# Fitting a helical minibinder to a HigB toxin

The target is a bacterial HigB family toxin from a type II toxin-antitoxin system, and the site poses a problem of mixed chemistry. Its strands and a neighboring loop present aliphatic and aromatic side chains, with lysines and arginines close by. A binder has to cover that greasy surface while accommodating charges that are costly to take out of water.

Target sequence: MHIISYKKIQEFCKKHAGASHSLQHWYRIVKHESFTTFADVKHLFPSADQVGNFVVFNIGGNKYRLIAFIRYPLKRLFIRHILTHDEYNREKWKEDLWFRSSNN

Starting binder, 87 residues: NLYLRRELRKTERAIYALFVKLKPIEARQDRVAGRVARSKARNGGKGDPKDVAELAVVDAMVDDVEAQMYPLMFRIMVLEKQIAASQ

Computed backbone of the complex, before any changes:
Amino acid sequence: MHIISYKKIQEFCKKHAGASHSLQHWYRIVKHESFTTFADVKHLFPSADQVGNFVVFNIGGNKYRLIAFIRYPLKRLFIRHILTHDEYNREKWKEDLWFRSSNN
Amino acid sequence: NLYLRRELRKTERAIYALFVKLKPIEARQDRVAGRVARSKARNGGKGDPKDVAELAVVDAMVDDVEAQMYPLMFRIMVLEKQIAASQ
């Protein structure tokens, strides 16, 4: 998958240095994969979840969440949010227009 | 609806053009980042100032192209929803 963008990973890791190893590992795996459906994502990442039109990845066990929009025909993955567990649970990320415009 | 499908194709062509434009810029970014990393290894953590400055320029070029992709992708999502609702 072509990942847009690595900059979001860099910015999160500046604030959360402990996330760097896990995010770099996720990035290398996903960069070399060609997902055609969410089933392909779930097979490789069993803890991944489909939430509306977003795919949510567990990073570093349960410490972090990476929220992506995946355009399977384009082989593109757009990183929308990278959050701590607590930030994810506050659900402010659901205010993202990419989430709201596609749900209902 | 022919209008919505034409707008979708136009927007898809626009984002595809950005994907093509980005590819050589990312290749240059990788090369310059490699030079900076090797220079830091030889210079006790300091990169060659010329390569560090070039990396900053290339990073900004990547950021600019990628920033243009987000509104186009969002428009594609909206157009696809409108087409599906019109069937």

All structures and binding effects described here are computed predictions, not measurements. Each candidate carries one or more swaps in the binder and is compared with the parent, the best design up to that point.

## The second helix and the target's strands

Candidate 1 swaps glutamate 80 to glutamine, and predicted affinity falls sharply. Glu80, near the end of the binder's second helix, forms a salt bridge with target Arg71, whereas glutamine only grazes that residue. The two side chains are similar in size, so the missing negative charge is the likely cause. The starting design remains the parent.

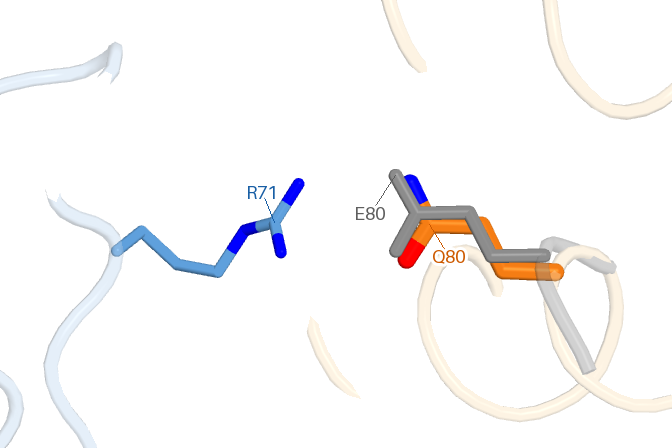
Glutamate 80 to glutamine beside target Arg71, with the old side chain in gray, the new one in orange and the target in blue. Here and below, any dashes link polar atoms that lie close in one sampled model; the text counts only contacts that most of the models share.

Candidate 2 changes isoleucine 15 to phenylalanine, which is computed to be strongly unfavorable. Ile15, on the first helix, makes marginal contact with target Phe78, and with phenylalanine the binder has no reliable placement. A rigid ring may crowd this edge of the interface, though the contacts cannot confirm it. The swap is dropped.

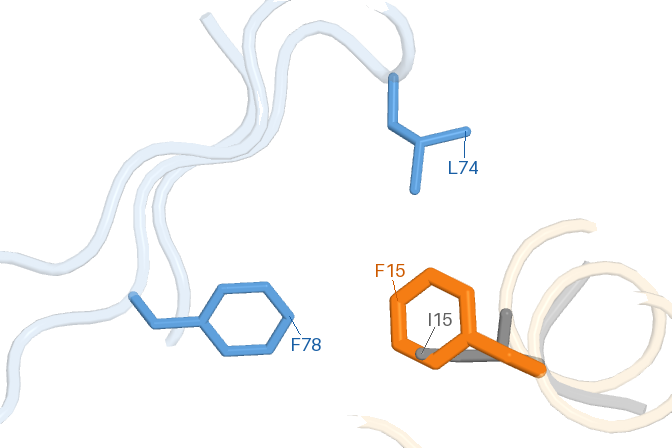
Isoleucine 15 to phenylalanine, with target Leu74 and Phe78.

Candidate 3 takes methionine 73 to phenylalanine, and the predicted effect is strongly negative. Binder Met73 lies among target Phe69, Arg71, Phe78 and Trp98, while the candidate yields no dependable complex. A flexible, unbranched chain can plausibly fit between these large groups where another ring cannot. Methionine stays.

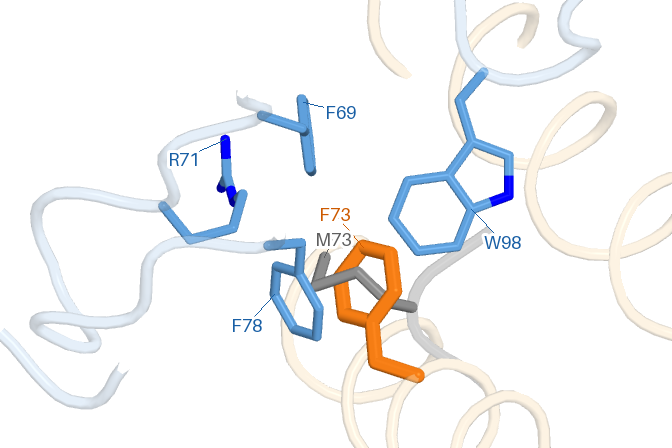
Methionine 73 to phenylalanine among target Phe69, Arg71, Phe78 and Trp98.

With tyrosine 70 to leucine, candidate 4, predicted affinity falls steeply. Binder Tyr70 rests against target Ile4, Phe78 and Trp98; after the swap, the binding arrangement is uncertain. Leucine gives up both the ring and the hydroxyl, but the contacts do not reveal which loss matters, if either. The parent is unchanged.

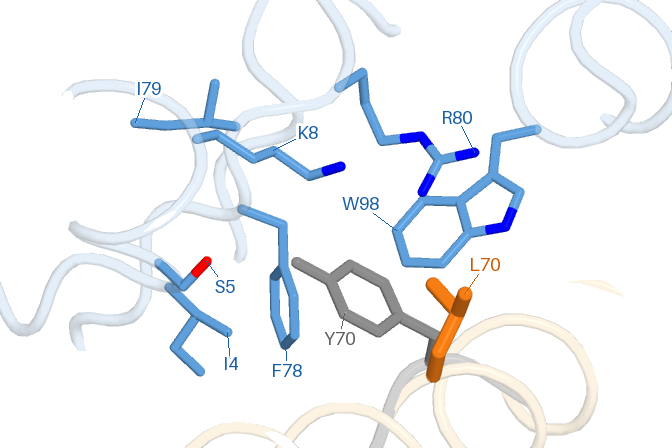
Tyrosine 70 to leucine, overlaid on the parent's pose, with target residues including Ile4, Phe78 and Trp98.

Candidate 5, phenylalanine 74 to leucine, is computed to be unfavorable. Either side chain meets Leu97 and Trp98 in the target's loop, but the smaller leucine probably covers them less fully. A new hydrogen bond from binder Glu66 to target Ser5 and added packing of binder Glu26 against target His2 do not compensate, and phenylalanine is kept.

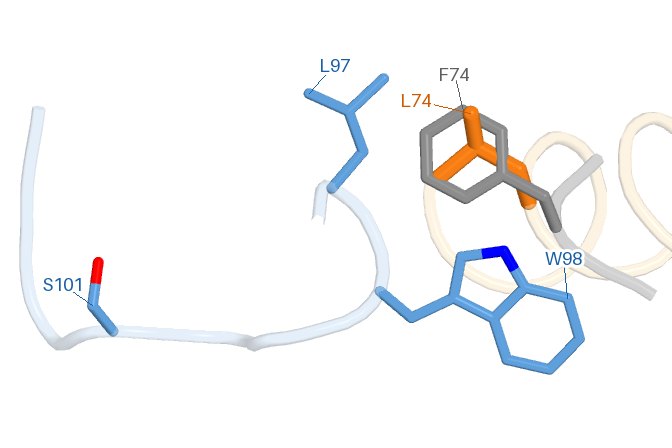
Phenylalanine 74 to leucine beside target Leu97, Trp98 and Ser101.

Candidate 6, methionine 69 to isoleucine, is computed to be favorable. Binder Met69 only skims target Ile4 and Phe78, whereas isoleucine settles against Phe78. Its branched shape may put hydrocarbon where the ring can reach it, with less flexibility to lose on binding. Elsewhere, binder Glu66 gains a hydrogen bond to target Ser5, and binder Phe19 leaves target Leu74. This candidate becomes the parent.

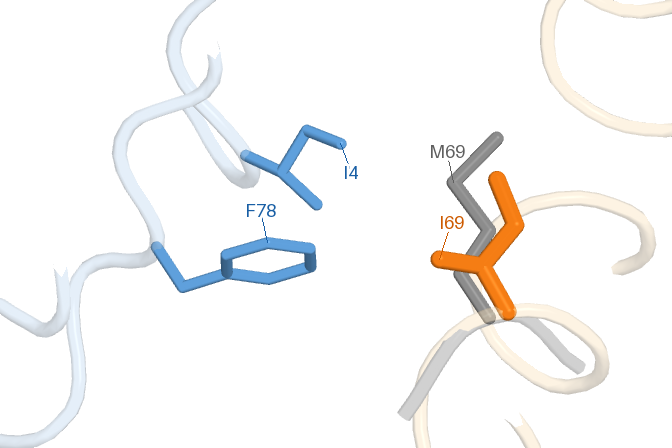
Methionine 69 to isoleucine, with target Ile4 and Phe78.

## Around position 70 and across to the first helix

Candidate 7 combines aspartate 63 to asparagine, tyrosine 70 to proline and phenylalanine 74 to tyrosine, and predicted affinity is about level. Asn63 forfeits the salt bridge to target Lys7. Pro70 keeps target Phe78 and Trp98 but loses Ile4, and Tyr74 retains the loop contacts. Binder Glu66 loses its hold on target Ile4 and Ser5, while binder Ile69 picks up Ile4 and binder Phe19 regains target Leu74.

Gains may offset losses here, though that hardly explains why proline, which usually strains a helix, is tolerated where leucine is not. None of these swaps is carried forward.

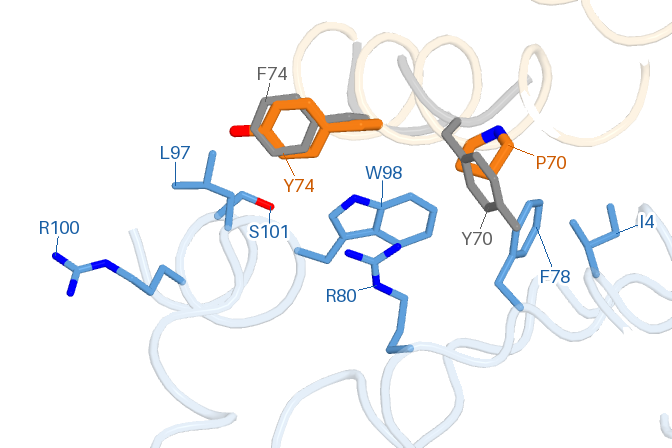
Tyrosine 70 to proline and phenylalanine 74 to tyrosine, with target residues including Ile4, Phe78, Leu97 and Trp98.

In candidate 8, phenylalanine 19 to glutamate, tyrosine 70 to glutamine and glutamate 80 to serine have a strongly negative predicted effect. The parent's Phe19 lies against target Ile4 and Arg76, its Tyr70 covers the hydrophobic center, and its Glu80 pairs with target Arg71. The candidate has no well-defined docking and is discarded. Removing two rings and a salt bridge together probably leaves too little to hold it.

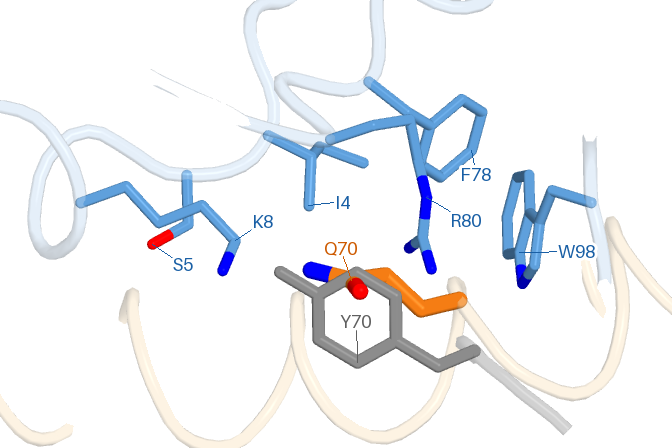
Tyrosine 70 to glutamine, with target residues including Ile4, Phe78 and Trp98.

Candidate 9 swaps proline 71 to alanine, and the predicted effect is roughly neutral. Neither binder residue has a consistent contact with the target. The neighboring Tyr70 gains hydrogen bonds to the backbone of target Ile4, Ser5 and Ile79, perhaps because the helix adjusts, but these bring no clear benefit. The parent stands.

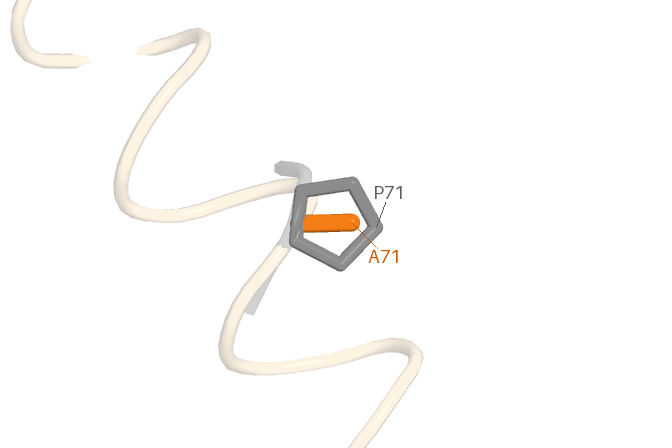
Proline 71 to alanine, with no target residue near enough to be drawn.

Candidate 10 carries phenylalanine 19 to tyrosine, leucine 22 to isoleucine, glutamate 26 to arginine and methionine 77 to glutamine; predicted affinity falls a long way. In the parent, Leu22 touches target His2, Glu26 hydrogen-bonds to it, and Met77 leans on target Phe69 and Trp98. No trustworthy arrangement emerges for the candidate. Reversing a charge beside the histidine or putting an amide against the rings could each be responsible. The set is dropped.

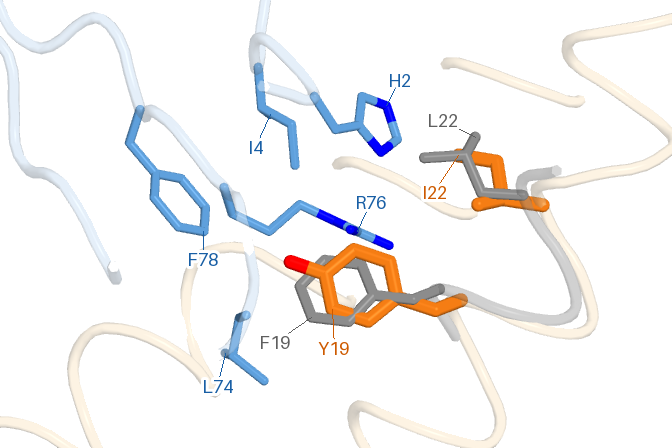
Phenylalanine 19 to tyrosine and leucine 22 to isoleucine, overlaid on the parent's pose, with target residues including His2, Ile4 and Arg76.

Candidate 11 joins phenylalanine 19 to tryptophan, leucine 22 to phenylalanine, tyrosine 70 to valine and glutamate 80 to arginine, and is computed to be highly unfavorable. The binder's position on the target becomes uncertain. Judging from the parent, Arg80 would face target Arg71 with a like charge, and the larger first-helix rings might crowd target His2, Ile4 and Arg76. No single swap can be blamed, and none is kept.

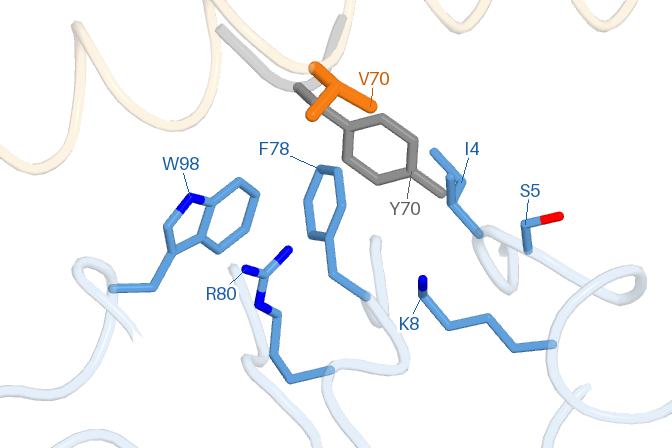
Tyrosine 70 to valine, overlaid on the parent's pose, with target residues including Ile4, Phe78 and Trp98.

Candidate 12 joins isoleucine 15 to leucine, phenylalanine 19 to tyrosine, proline 71 to aspartate and methionine 77 to leucine, and predicted affinity rises. Leu15 reaches target Arg76, where isoleucine has no lasting contact, and Tyr19 adds target His2 to Ile4 and Arg76. Asp71 stays clear of the target, and Leu77 preserves the contacts with target Phe69 and Trp98. Binder Ile69 also gains target Ile4, and binder Tyr70 hydrogen-bonds to the backbone of Ile4 and Ser5.

Broader coverage of the strands is a reasonable explanation, although the credit cannot be divided. All four swaps pass into the new parent.

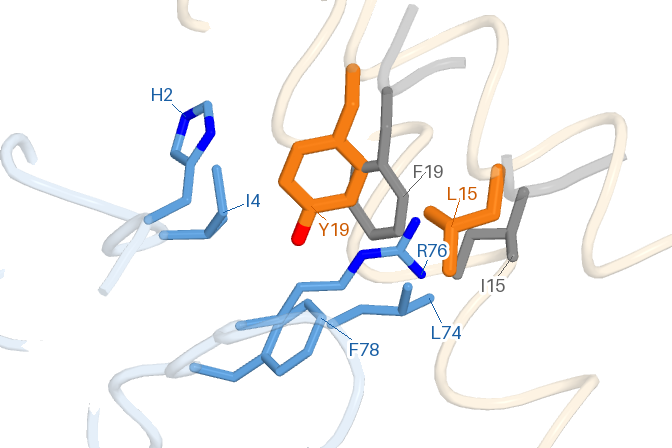
Phenylalanine 19 to tyrosine and isoleucine 15 to leucine, with target His2, Ile4, Leu74, Arg76 and Phe78.

## Target Ile4 and its surroundings

For candidate 13, with tyrosine 16 to alanine, tyrosine 70 to glutamate and isoleucine 76 to valine, the predicted effect is positive. Glu70 gives up tyrosine's backbone hydrogen bonds and its contact with target Phe78. It still lies against target Ile4 and Trp98, and now forms salt bridges with target Lys8 and Arg80. Binder positions 16 and 76 remain at the fringe of target Arg76 and Arg71, respectively, and binder Leu15 slips off Arg76.

Glutamate seems suited to this boundary, offering methylenes to the greasy patch and a carboxylate to the basic rim, but its effect is not isolated from the other swaps. All three are carried forward.

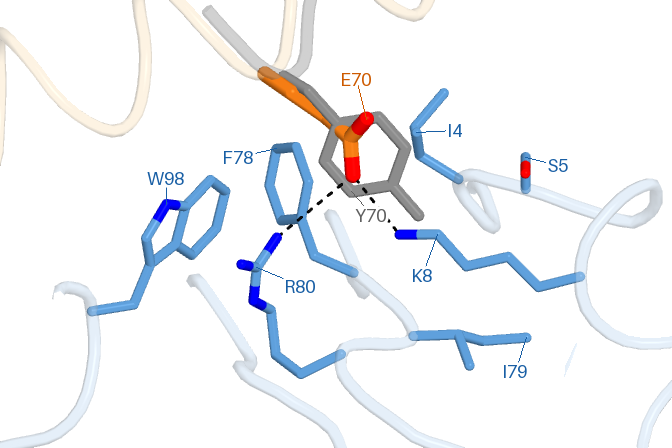
Tyrosine 70 to glutamate, with target residues including Ile4, Lys8, Arg80 and Trp98.

Candidate 14 changes glutamate 66 to tryptophan, and predicted affinity falls sharply. The indole keeps the contact with target Ile4 and adds Ser5. On the first helix, however, Tyr19 and Glu26 both lose their interactions with target His2, although Tyr19 gains a hydrogen bond to target Arg76. The bulky ring may shift the binder enough to cost more than it adds locally. Glu66 stays.

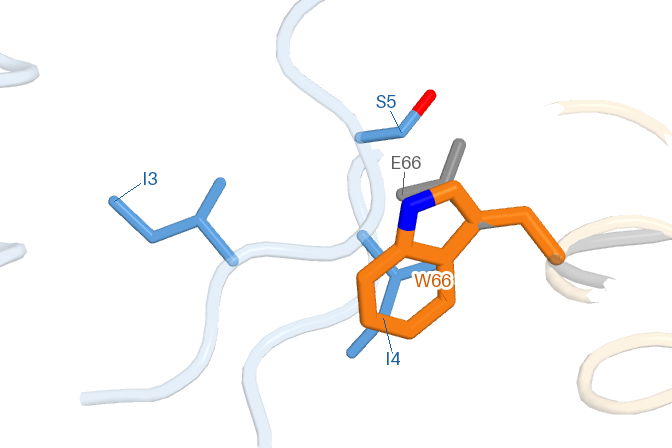
Glutamate 66 to tryptophan beside target Ile3, Ile4 and Ser5.

Candidate 15 combines glutamate 70 to threonine, methionine 73 to aspartate and leucine 77 to glutamate, and is computed to be very unfavorable. No convincing complex forms. Threonine cannot make the parent's salt bridges to target Lys8 and Arg80, and carboxylates replace the nonpolar chains covering target Phe69 and Trp98. Burying charge against those rings is probably costly even with target Arg71 nearby. The parent is retained.

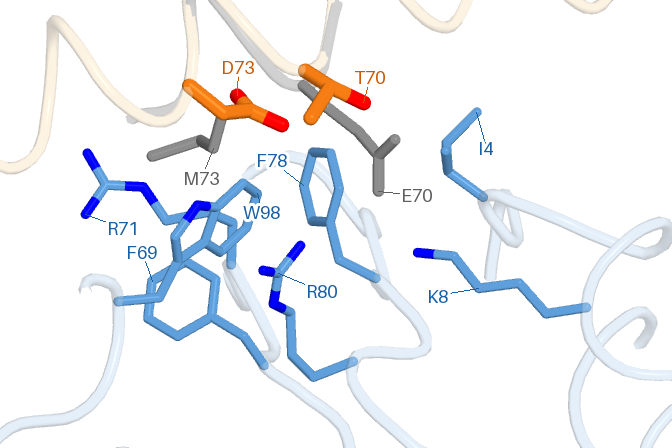
Glutamate 70 to threonine and methionine 73 to aspartate, overlaid on the parent's pose, with target residues including Lys8, Phe69, Arg80 and Trp98.

Candidate 16 returns tyrosine 19 to phenylalanine, and predicted affinity is essentially unchanged. Both rings sit against target His2 and Arg76, and phenylalanine also touches Ile4. The hydroxyl therefore appears to contribute little in this setting. The parent keeps tyrosine.

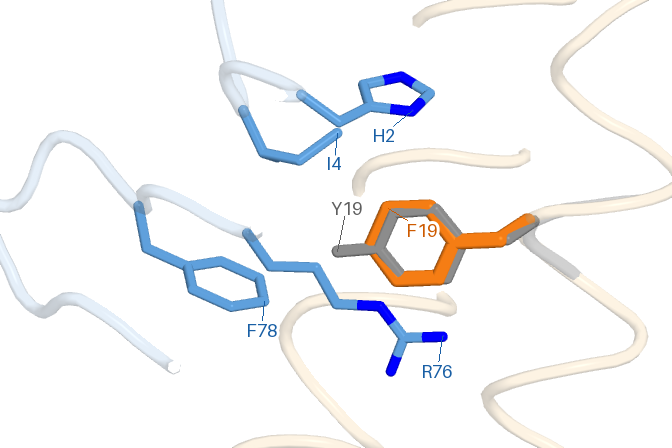
Tyrosine 19 to phenylalanine, with target His2, Ile4, Arg76 and Phe78.

In candidate 17, glutamate 66 to serine, glutamate 70 to leucine and phenylalanine 74 to leucine have a large negative predicted effect. Ser66 only brushes target Ile4 and Ser5. Leu70 contacts target Ile4, Phe78 and Trp98 but cannot pair with Lys8 or Arg80, while Leu74 still meets the loop. Binder Ile69 loses target Phe78 and binder Met73 loses target Phe69, although binder Lys81 trades its like-charge approach to target Arg100 for a backbone hydrogen bond and contact with Ser101.

Lost salt bridges and looser central packing are likely contributors, as is Leu74, which is unfavorable alone in candidate 5. These swaps are dropped.

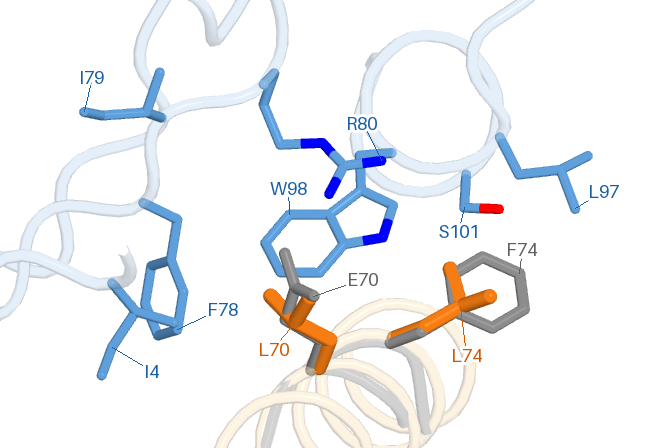
Glutamate 70 to leucine and phenylalanine 74 to leucine, with target residues including Ile4, Phe78, Arg80, Leu97 and Trp98.

## The whole interface

The best design is candidate 13, whose interface is modelled with confidence and whose predicted binding is far better than the start's. It carries Ile69 from candidate 6; Leu15, Tyr19, Asp71 and Leu77 from candidate 12; and its own Ala16, Glu70 and Val76.

Final sequence: NLYLRRELRKTERALAALYVKLKPIEARQDRVAGRVARSKARNGGKGDPKDVAELAVVDAMVDDVEAQIEDLMFRVLVLEKQIAASQ

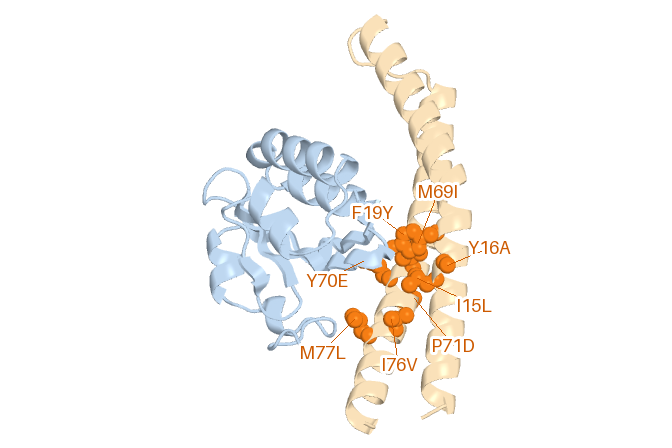
The final complex, with the target in pale blue, the binder in pale orange and side chains that differ from the start as orange spheres.

The predictions favor a nonpolar stripe on the binder's second helix over target Ile4, Phe69, Phe78, Leu97 and Trp98: isoleucine at 69, flexible methionine at 73, an aromatic ring at 74, and leucine or methionine at 77. On the first helix, either phenylalanine or tyrosine at 19 covers target His2 and Arg76, with binder Glu26 hydrogen-bonding to the histidine.

Around that stripe, they favor acids that reach the target's basic residues. Binder Glu80 with target Arg71 has the most direct support. Binder Glu70 with target Lys8 and Arg80 is supported only by combined swaps, and binder Asp63 with target Lys7 may be dispensable. The predictions argue against large rings at binder positions 15, 66 and 73, leucine at 70 or 74, loss of the charge at 80 and, less directly, polar or charged side chains at 73 and 77, where the binder covers the target's aromatic rings.